Q: What is the target, and where does the binder sit?

A: It is the N-terminal MTTase domain of tRNA-2-methylthio-N(6)-dimethylallyladenosine synthase from Staphylococcus aureus. The binder, a nanobody, covers a strand, the neighbouring helices and loops, and the domain's C-terminal end. All structures here are computed, so every effect on binding is a prediction rather than a measurement.

Q: Here are the sequences, each numbered sequentially, without an antibody numbering scheme.

Target: RTFLIKTYGCQMNAHDTEVIAGILEALGYQATTDINTADVILINTCAIRENAENKVFSEIGNLKHLKKERPDILIGVCGCMSQEESVVNKILKSYQNVDMIFGTHNIHHLPEILEEAYL

Starting nanobody: DVQLVESGGGLVQPGGSLRLSCAASGFTRRPAVMSWFRQAPGKEREFIGAIGRSGRPLYYAVSEKGRFTISRDNSKNTLYLQMNSLRPEDTAVYYCAALTKVLYDDFFVIWDYWGQGTLVTVSS

Predicted complex (target, then binder):
């Protein structure tokens, strides 16, 4: 199985991306640069001080076609932006293609999050 | 139609036990997260705990001190709350709620679905 992490925002997200990738690799996943073949796609985002949230939501919306073609892929949103109540509520209401939402303090729970999403 | 229906409420003596059920129906897929809340008269709705599809509890409120246990039976699509050592302060309407996505966060969110509630009264 393969994964792709799209990282948006500040330098702290780059570190989190490395941690997430390490966890996925320990679970037997391989990194890919090809979004069209990825089995797990994570949007790692932190929108600080700007209207960057709209860019992130647009990127999430652009992934809807992938789910239509390959229903078994998992799409997750993580990072400090996913710790904001308004962002979580908007994803819950408007982005049905998203399967998982978790904050930066829950990265170490990613194995359990994946298990819950697949069940 | 999606429904959550709580049952099992009633009158119980202090120190007693009660098991609440929440039957989920109409979902295309089992809810990813299910939870219990309660609301005592004149108070705000209080989060009790949440559980994922694996049966792993995701969170318990500290105030319960191990008296309450959340479980779920995926074959029946039913959530349970086992309440032991009940106190008059546990008197409330108990609500079931559900989310369709996996959420690992502080649960400060608008839950997708709510039941109508079941009344628990703890009194002599």
């Amino acid at each position: 199985r393969t994964f792709l992490i799209k990282t948006y925002g500040c330098q702290m997200n780059a570190h989190d991306t490395e941690v997430i990738a390490g966890i996925l690799e320990a679970l037997g996943y391989q990194a890919t640069t090809d979004i069209n073949t990825a089995d797990v796609i994570l949007i790692n985002t932190c929108a600080i001080r700007e209207n960057a949230e709209n860019k992130v939501f647009s990127e999430i919306g652009n992934l809807k076609h992938l789910k239509k073609e390959r229903p078994d892929i998992l799409i997750g949103v993580c990072g400090c932006m996913s710790q904001e109540e308004s962002v979580v509520n908007k994803i819950l209401k408007s982005y049905q293609n998203v399967d998982m939402i978790f904050g930066t303090h829950n990265i170490h729970h990613l194995p359990e999050i994946l298990e819950e999403a697949y069940l | 139609d999606v429904q959550l229906v709580e049952s099992g409420g009633g009158l119980v003596q202090p120190g007693g036990s009660l098991r609440l059920s929440c039957a989920a129906s109409g979902f295309t897929r089992r809810p990813a997260v299910m939870s219990w809340f309660r609301q005592a008269p004149g108070k705000e709705r209080e989060f009790i705990g949440a559980i994922g599809r694996s049966g792993r509890p995701l969170y318990y409120a500290v105030s319960e001190k191990g008296r309450f246990t959340i479980s779920r039976d995926n074959s029946k699509n039913t959530l349970y709350l086992q309440m032991n050592s009940l106190r008059p302060e546990d008197t409330a309407v108990y609500y079931c709620a559900a989310l369709t996505k996996v959420l690992y966060d502080d649960f400060f969110v608008i839950w997708d679905y709510w039941g109508q509630g079941t009344l628990v009264t703890v009194s002599s």

What does Val109Thr do in the binder's CDR3?

A: Val109 rests against target Val88 and Leu92. The mutation is predicted to be helpful, and this candidate becomes the current lead. Threonine is similar in size but carries a hydroxyl, and its new hydrogen bond to target Glu85 probably contributes.

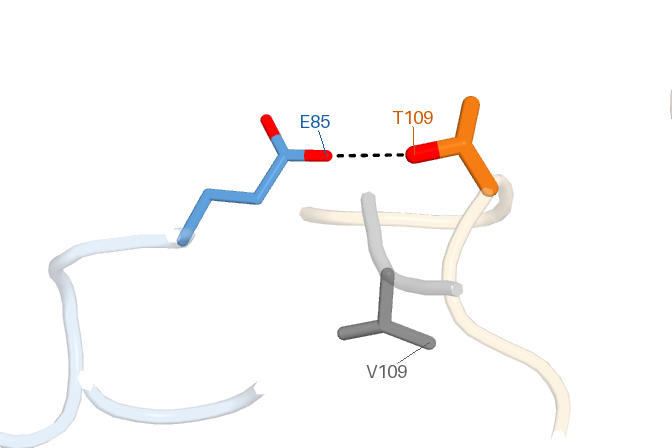
Val109Thr beside target Glu85, with the old side chain gray, the new one orange and target residues blue. These views use one predicted model apiece and draw its polar contacts as dashes; the text follows the consensus of the predictions, so the two can differ.

Q: What about Arg53Trp in CDR2?

A: Arg53 hydrogen-bonds to the backbone of target Glu116 and Leu119 and lies against Leu119. The modelled interaction gets weaker, so the lead stands. Tryptophan keeps the packing and a bond from its own backbone to Glu116, but loses arginine's side-chain bonds. Binder Arg29 also releases the target's C-terminal backbone, and these losses may explain the cost.

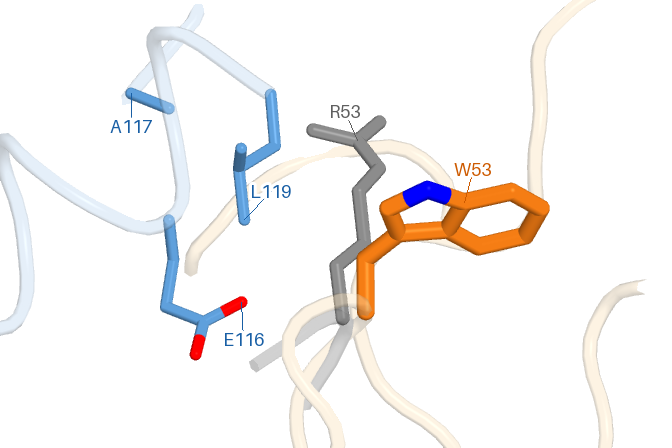
Arg53Trp with target Glu116, Ala117 and Leu119.

Q: And Arg53Trp together with Asp105Thr and Asp112Glu in CDR3?

A: Arg53 holds the target's end as before, while binder Asp105 grazes target Val88 and Asn106, and binder Asp112 grazes Leu92. The modelled interaction gets much stronger, and all three mutations enter the current lead. Trp53 lies against target Leu119, and binder Arg30 gains bonds to the backbone of Glu116, Ala117 and Leu119. Both new CDR3 residues make only glancing contact, so the size of the gain is hard to explain. Since Arg53Trp alone is unfavorable, the credit belongs to the combination.

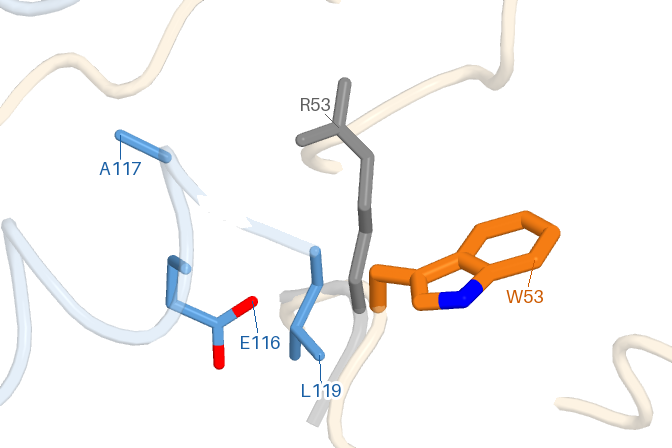
Arg53Trp in the combined candidate, with target Glu116, Ala117 and Leu119.

Q: How does Thr109Asn compare?

A: Thr109 hydrogen-bonds to target Glu85. The swap is predicted to be harmless but brings no gain, so threonine stays. Asparagine also bonds to Glu85, suggesting that an amide can stand in for the hydroxyl.

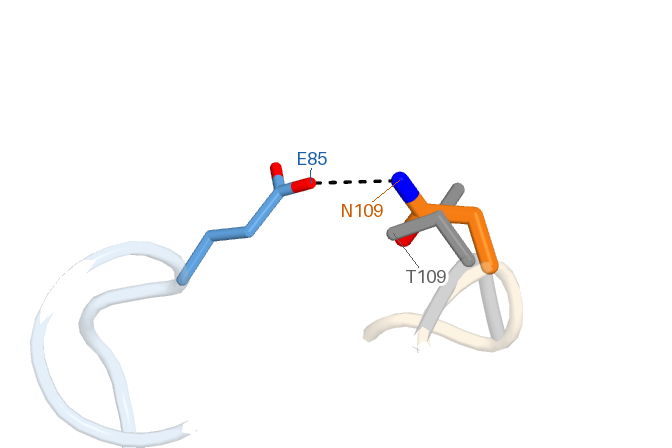
Thr109Asn with target Glu85.

Q: And Thr109Gln?

A: This replaces the same partner of target Glu85. It is predicted to be harmful and is dropped. Glutamine finds no lasting contact, perhaps because its longer, flexible arm positions the neutral amide poorly.

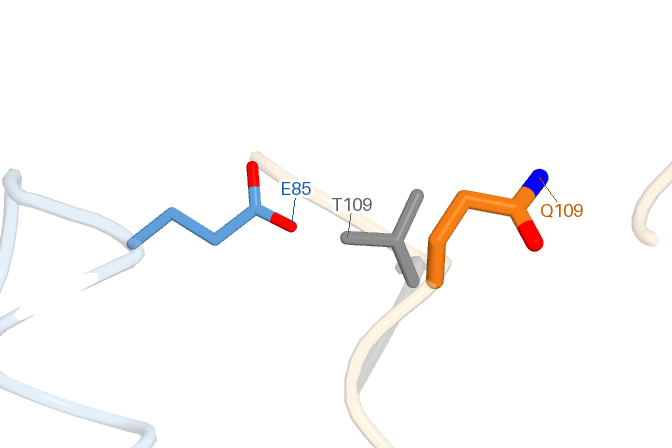
Thr109Gln with target Glu85.

Q: What happens with Asp106Gln, Thr109Gln and Ile110His together?

A: In the lead's CDR3, Asp106 bonds to target His105, Thr109 bonds to Glu85, and Ile110 rests on Glu85, Val88 and Asn89. The modelled interaction gets much weaker, and none is kept. The bonds to His105 and Glu85 disappear, although the backbones of binder Gln109 and His110 bond to target Asn89, and His110 meets Leu92 and Lys93. Losing those side-chain bonds may matter, but the damage cannot be assigned to one mutation.

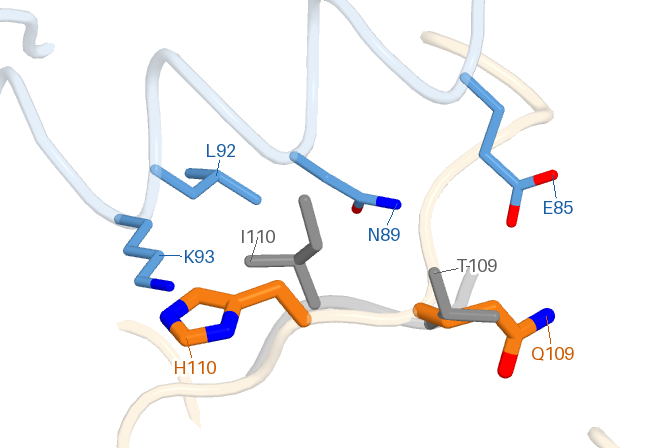
Ile110His and Thr109Gln with target Glu85, Asn89, Leu92 and Lys93.

Q: What does Thr109Lys do?

A: It puts a positive charge where threonine bonds to target Glu85. The modelled interaction is about unchanged, and the lead keeps threonine. Lysine forms a salt bridge with Glu85, possibly offset by binder Arg30 losing bonds to target Glu116 and Ala117.

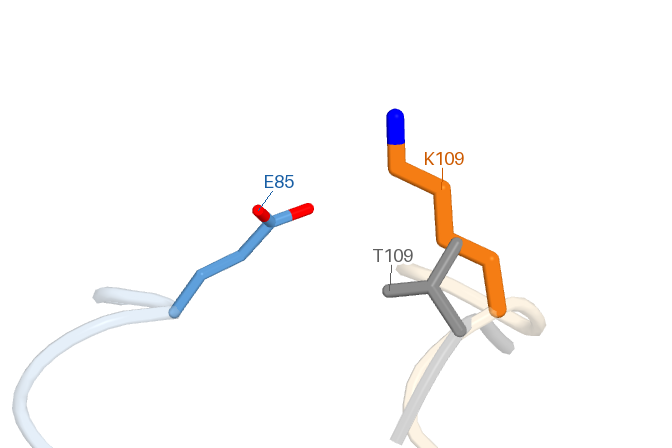
Thr109Lys with target Glu85.

Q: How about Tyr104Met in CDR3?

A: Tyr104 pairs its backbone with target Ile101 and Gly103 and nestles against Phe102, Asn106, His109 and Ile113. The mutation is predicted to be slightly helpful and joins the current lead. Methionine keeps all these contacts except Phe102. Its flexible, nonpolar chain may fit a little more easily than the ring.

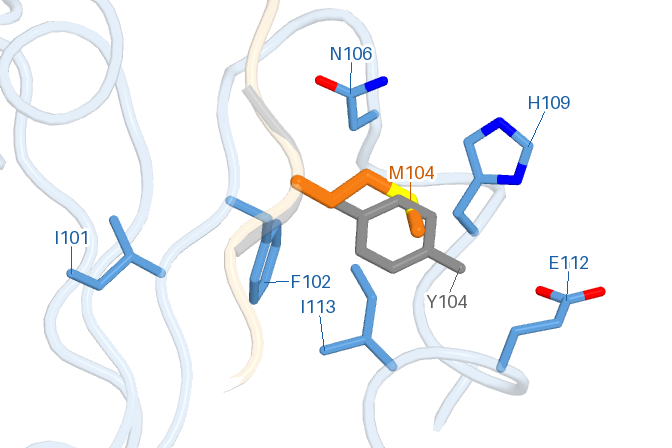
Tyr104Met with target Ile101, Phe102, Asn106, His109, Glu112 and Ile113.

Q: What about Glu112Tyr on the binder?

A: Binder Glu112 only brushes target Leu92. Tyrosine is predicted to be very harmful, so glutamate stays. The ring finds no stable target contact, while binder Arg29 and Arg30 lose bonds to target Leu119 and Ala117, respectively. The effect may be indirect, through the shape of CDR3.

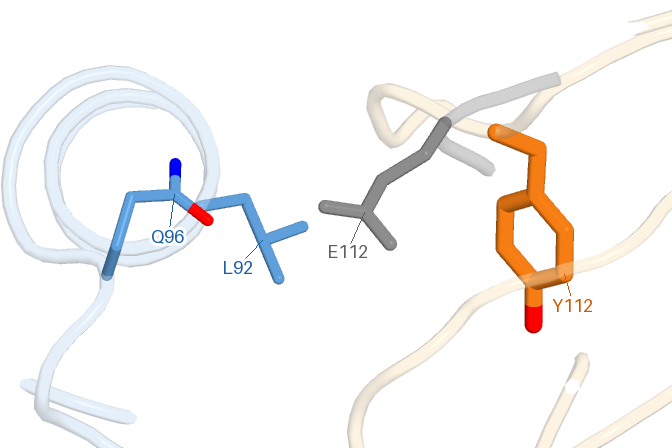
Binder Glu112Tyr with target Leu92 and Gln96.

Q: And Glu112Phe?

A: The starting point is the same light touch on target Leu92. Again the modelled interaction gets much weaker, leaving the lead unchanged. Phenylalanine does settle against target Leu92 and Lys93, so added contact is no guarantee of improvement. Both results suggest that this position needs its negative charge or tolerates aromatic bulk poorly.

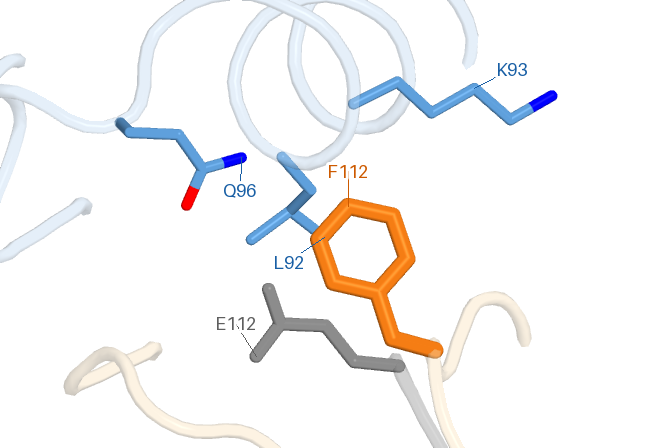
Binder Glu112Phe with target Leu92, Lys93 and Gln96.

Q: What comes of combining Met104Tyr, Thr105Asn and Phe107Leu in CDR3?

A: Met104 pairs with the target strand, Thr105 skims that strand and target Ser82, and Phe107 covers target Gln83, Glu84, Glu85 and Val88. This candidate is predicted to be harmful and is set aside. Tyr104 regains target Phe102 and Asn105 bonds to Ser82's backbone, but Leu107 reaches only Gln83. Reduced packing and the reversal of methionine's small advantage could both contribute.

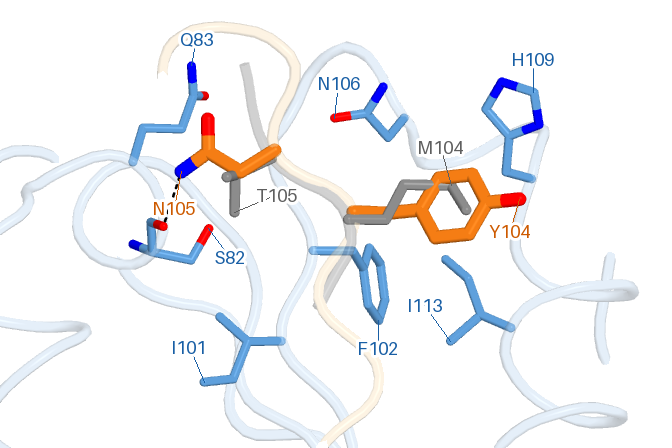
Met104Tyr and Thr105Asn with target Ser82, Gln83, Ile101, Phe102, Asn106, His109 and Ile113.

Q: What does Phe107Arg do alone?

A: It removes the ring covering target Gln83 through Glu85 and Val88. The modelled interaction gets weaker, so phenylalanine remains. Arginine makes a salt bridge with Glu85, which apparently cannot replace the ring's broad packing.

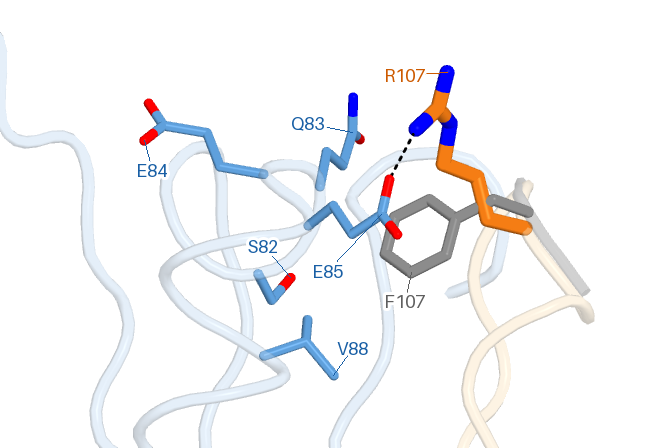
Phe107Arg with target Ser82, Gln83, Glu84, Glu85 and Val88.

Q: And Arg30Ser in CDR1?

A: Arg30 hydrogen-bonds to the backbone of target Glu116, Ala117 and Leu119. Serine is predicted to be harmful and is not adopted. It makes no persistent contact, probably being too short to reach the backbone oxygens at the end of that helix.

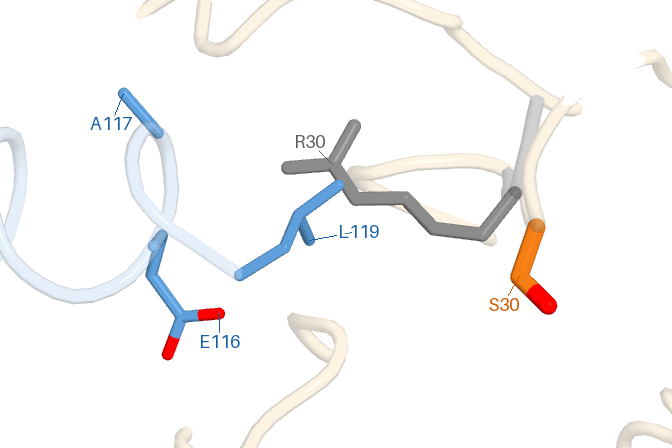
Arg30Ser with target Glu116, Ala117 and Leu119.

Q: How do Thr105Asn, Thr109Leu and Ile110Leu fare together?

A: Thr105 skims the target strand, Thr109 bonds to target Glu85, and Ile110 rests on Glu85, Val88 and Asn89. The set is predicted to be harmless, with no real gain, and the lead stands. Leu109 has no steady partner, but Asn105 bonds to the backbone of target Ser82, and Leu110 lies against Val88, Asn89 and Leu92. These contacts may compensate for the lost Glu85 bond.

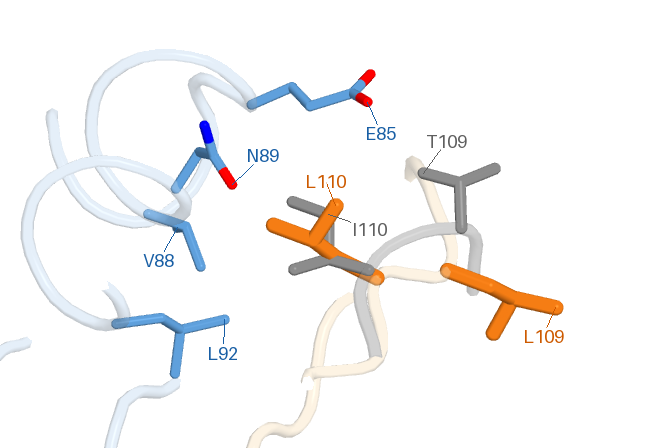
Ile110Leu and Thr109Leu with target Glu85, Val88, Asn89 and Leu92.

Q: What about Arg56Asn in CDR2?

A: Arg56 touches target Glu112 and forms salt bridges with Glu115 and Glu116. The modelled interaction stays about the same, and arginine is retained. Asparagine hardly reaches Glu115 and Glu116, so those bridges may add little, as often happens where water competes for charged groups.

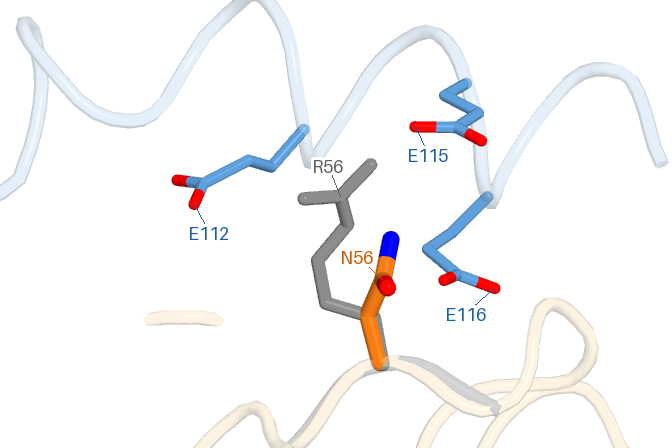
Arg56Asn with target Glu112, Glu115 and Glu116.

Q: Which candidate is best overall?

A: The one carrying Arg53Trp, Tyr104Met, Asp105Thr, Val109Thr and Asp112Glu. Its modelled interaction is much stronger than the starting nanobody's, and its interface is predicted with confidence.

Its sequence: DVQLVESGGGLVQPGGSLRLSCAASGFTRRPAVMSWFRQAPGKEREFIGAIGWSGRPLYYAVSEKGRFTISRDNSKNTLYLQMNSLRPEDTAVYYCAALTKVLMTDFFTIWEYWGQGTLVTVSS

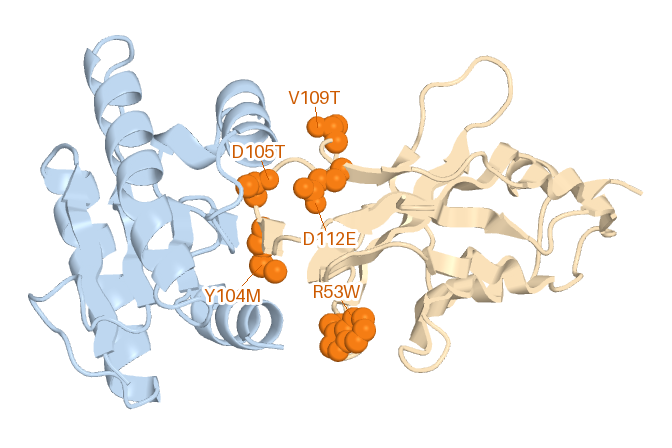
The final complex, with the target pale blue, the binder pale orange and side chains that differ from the start as orange spheres.

Q: So what does this target want from a binder?

A: The predictions favor a CDR3 that pairs backbone to backbone along the target strand, through binder Val102 and Met104, with methionine slightly preferred to tyrosine. They also favor broad packing from binder Phe107 and a residue at 109 that reaches target Glu85, whether threonine, asparagine or lysine. Leucine there is tolerated alongside other changes, and the better candidates keep an aliphatic residue at binder position 110.

At the target's C-terminal end, they favor a long hydrogen-bond donor, binder Arg30, while the salt bridges of binder Arg56 appear dispensable. Binder Trp53 is favored only in company with Thr105 and Glu112. The binder choices to avoid are tyrosine or phenylalanine at 112, arginine at 107, glutamine at 109 and serine at 30.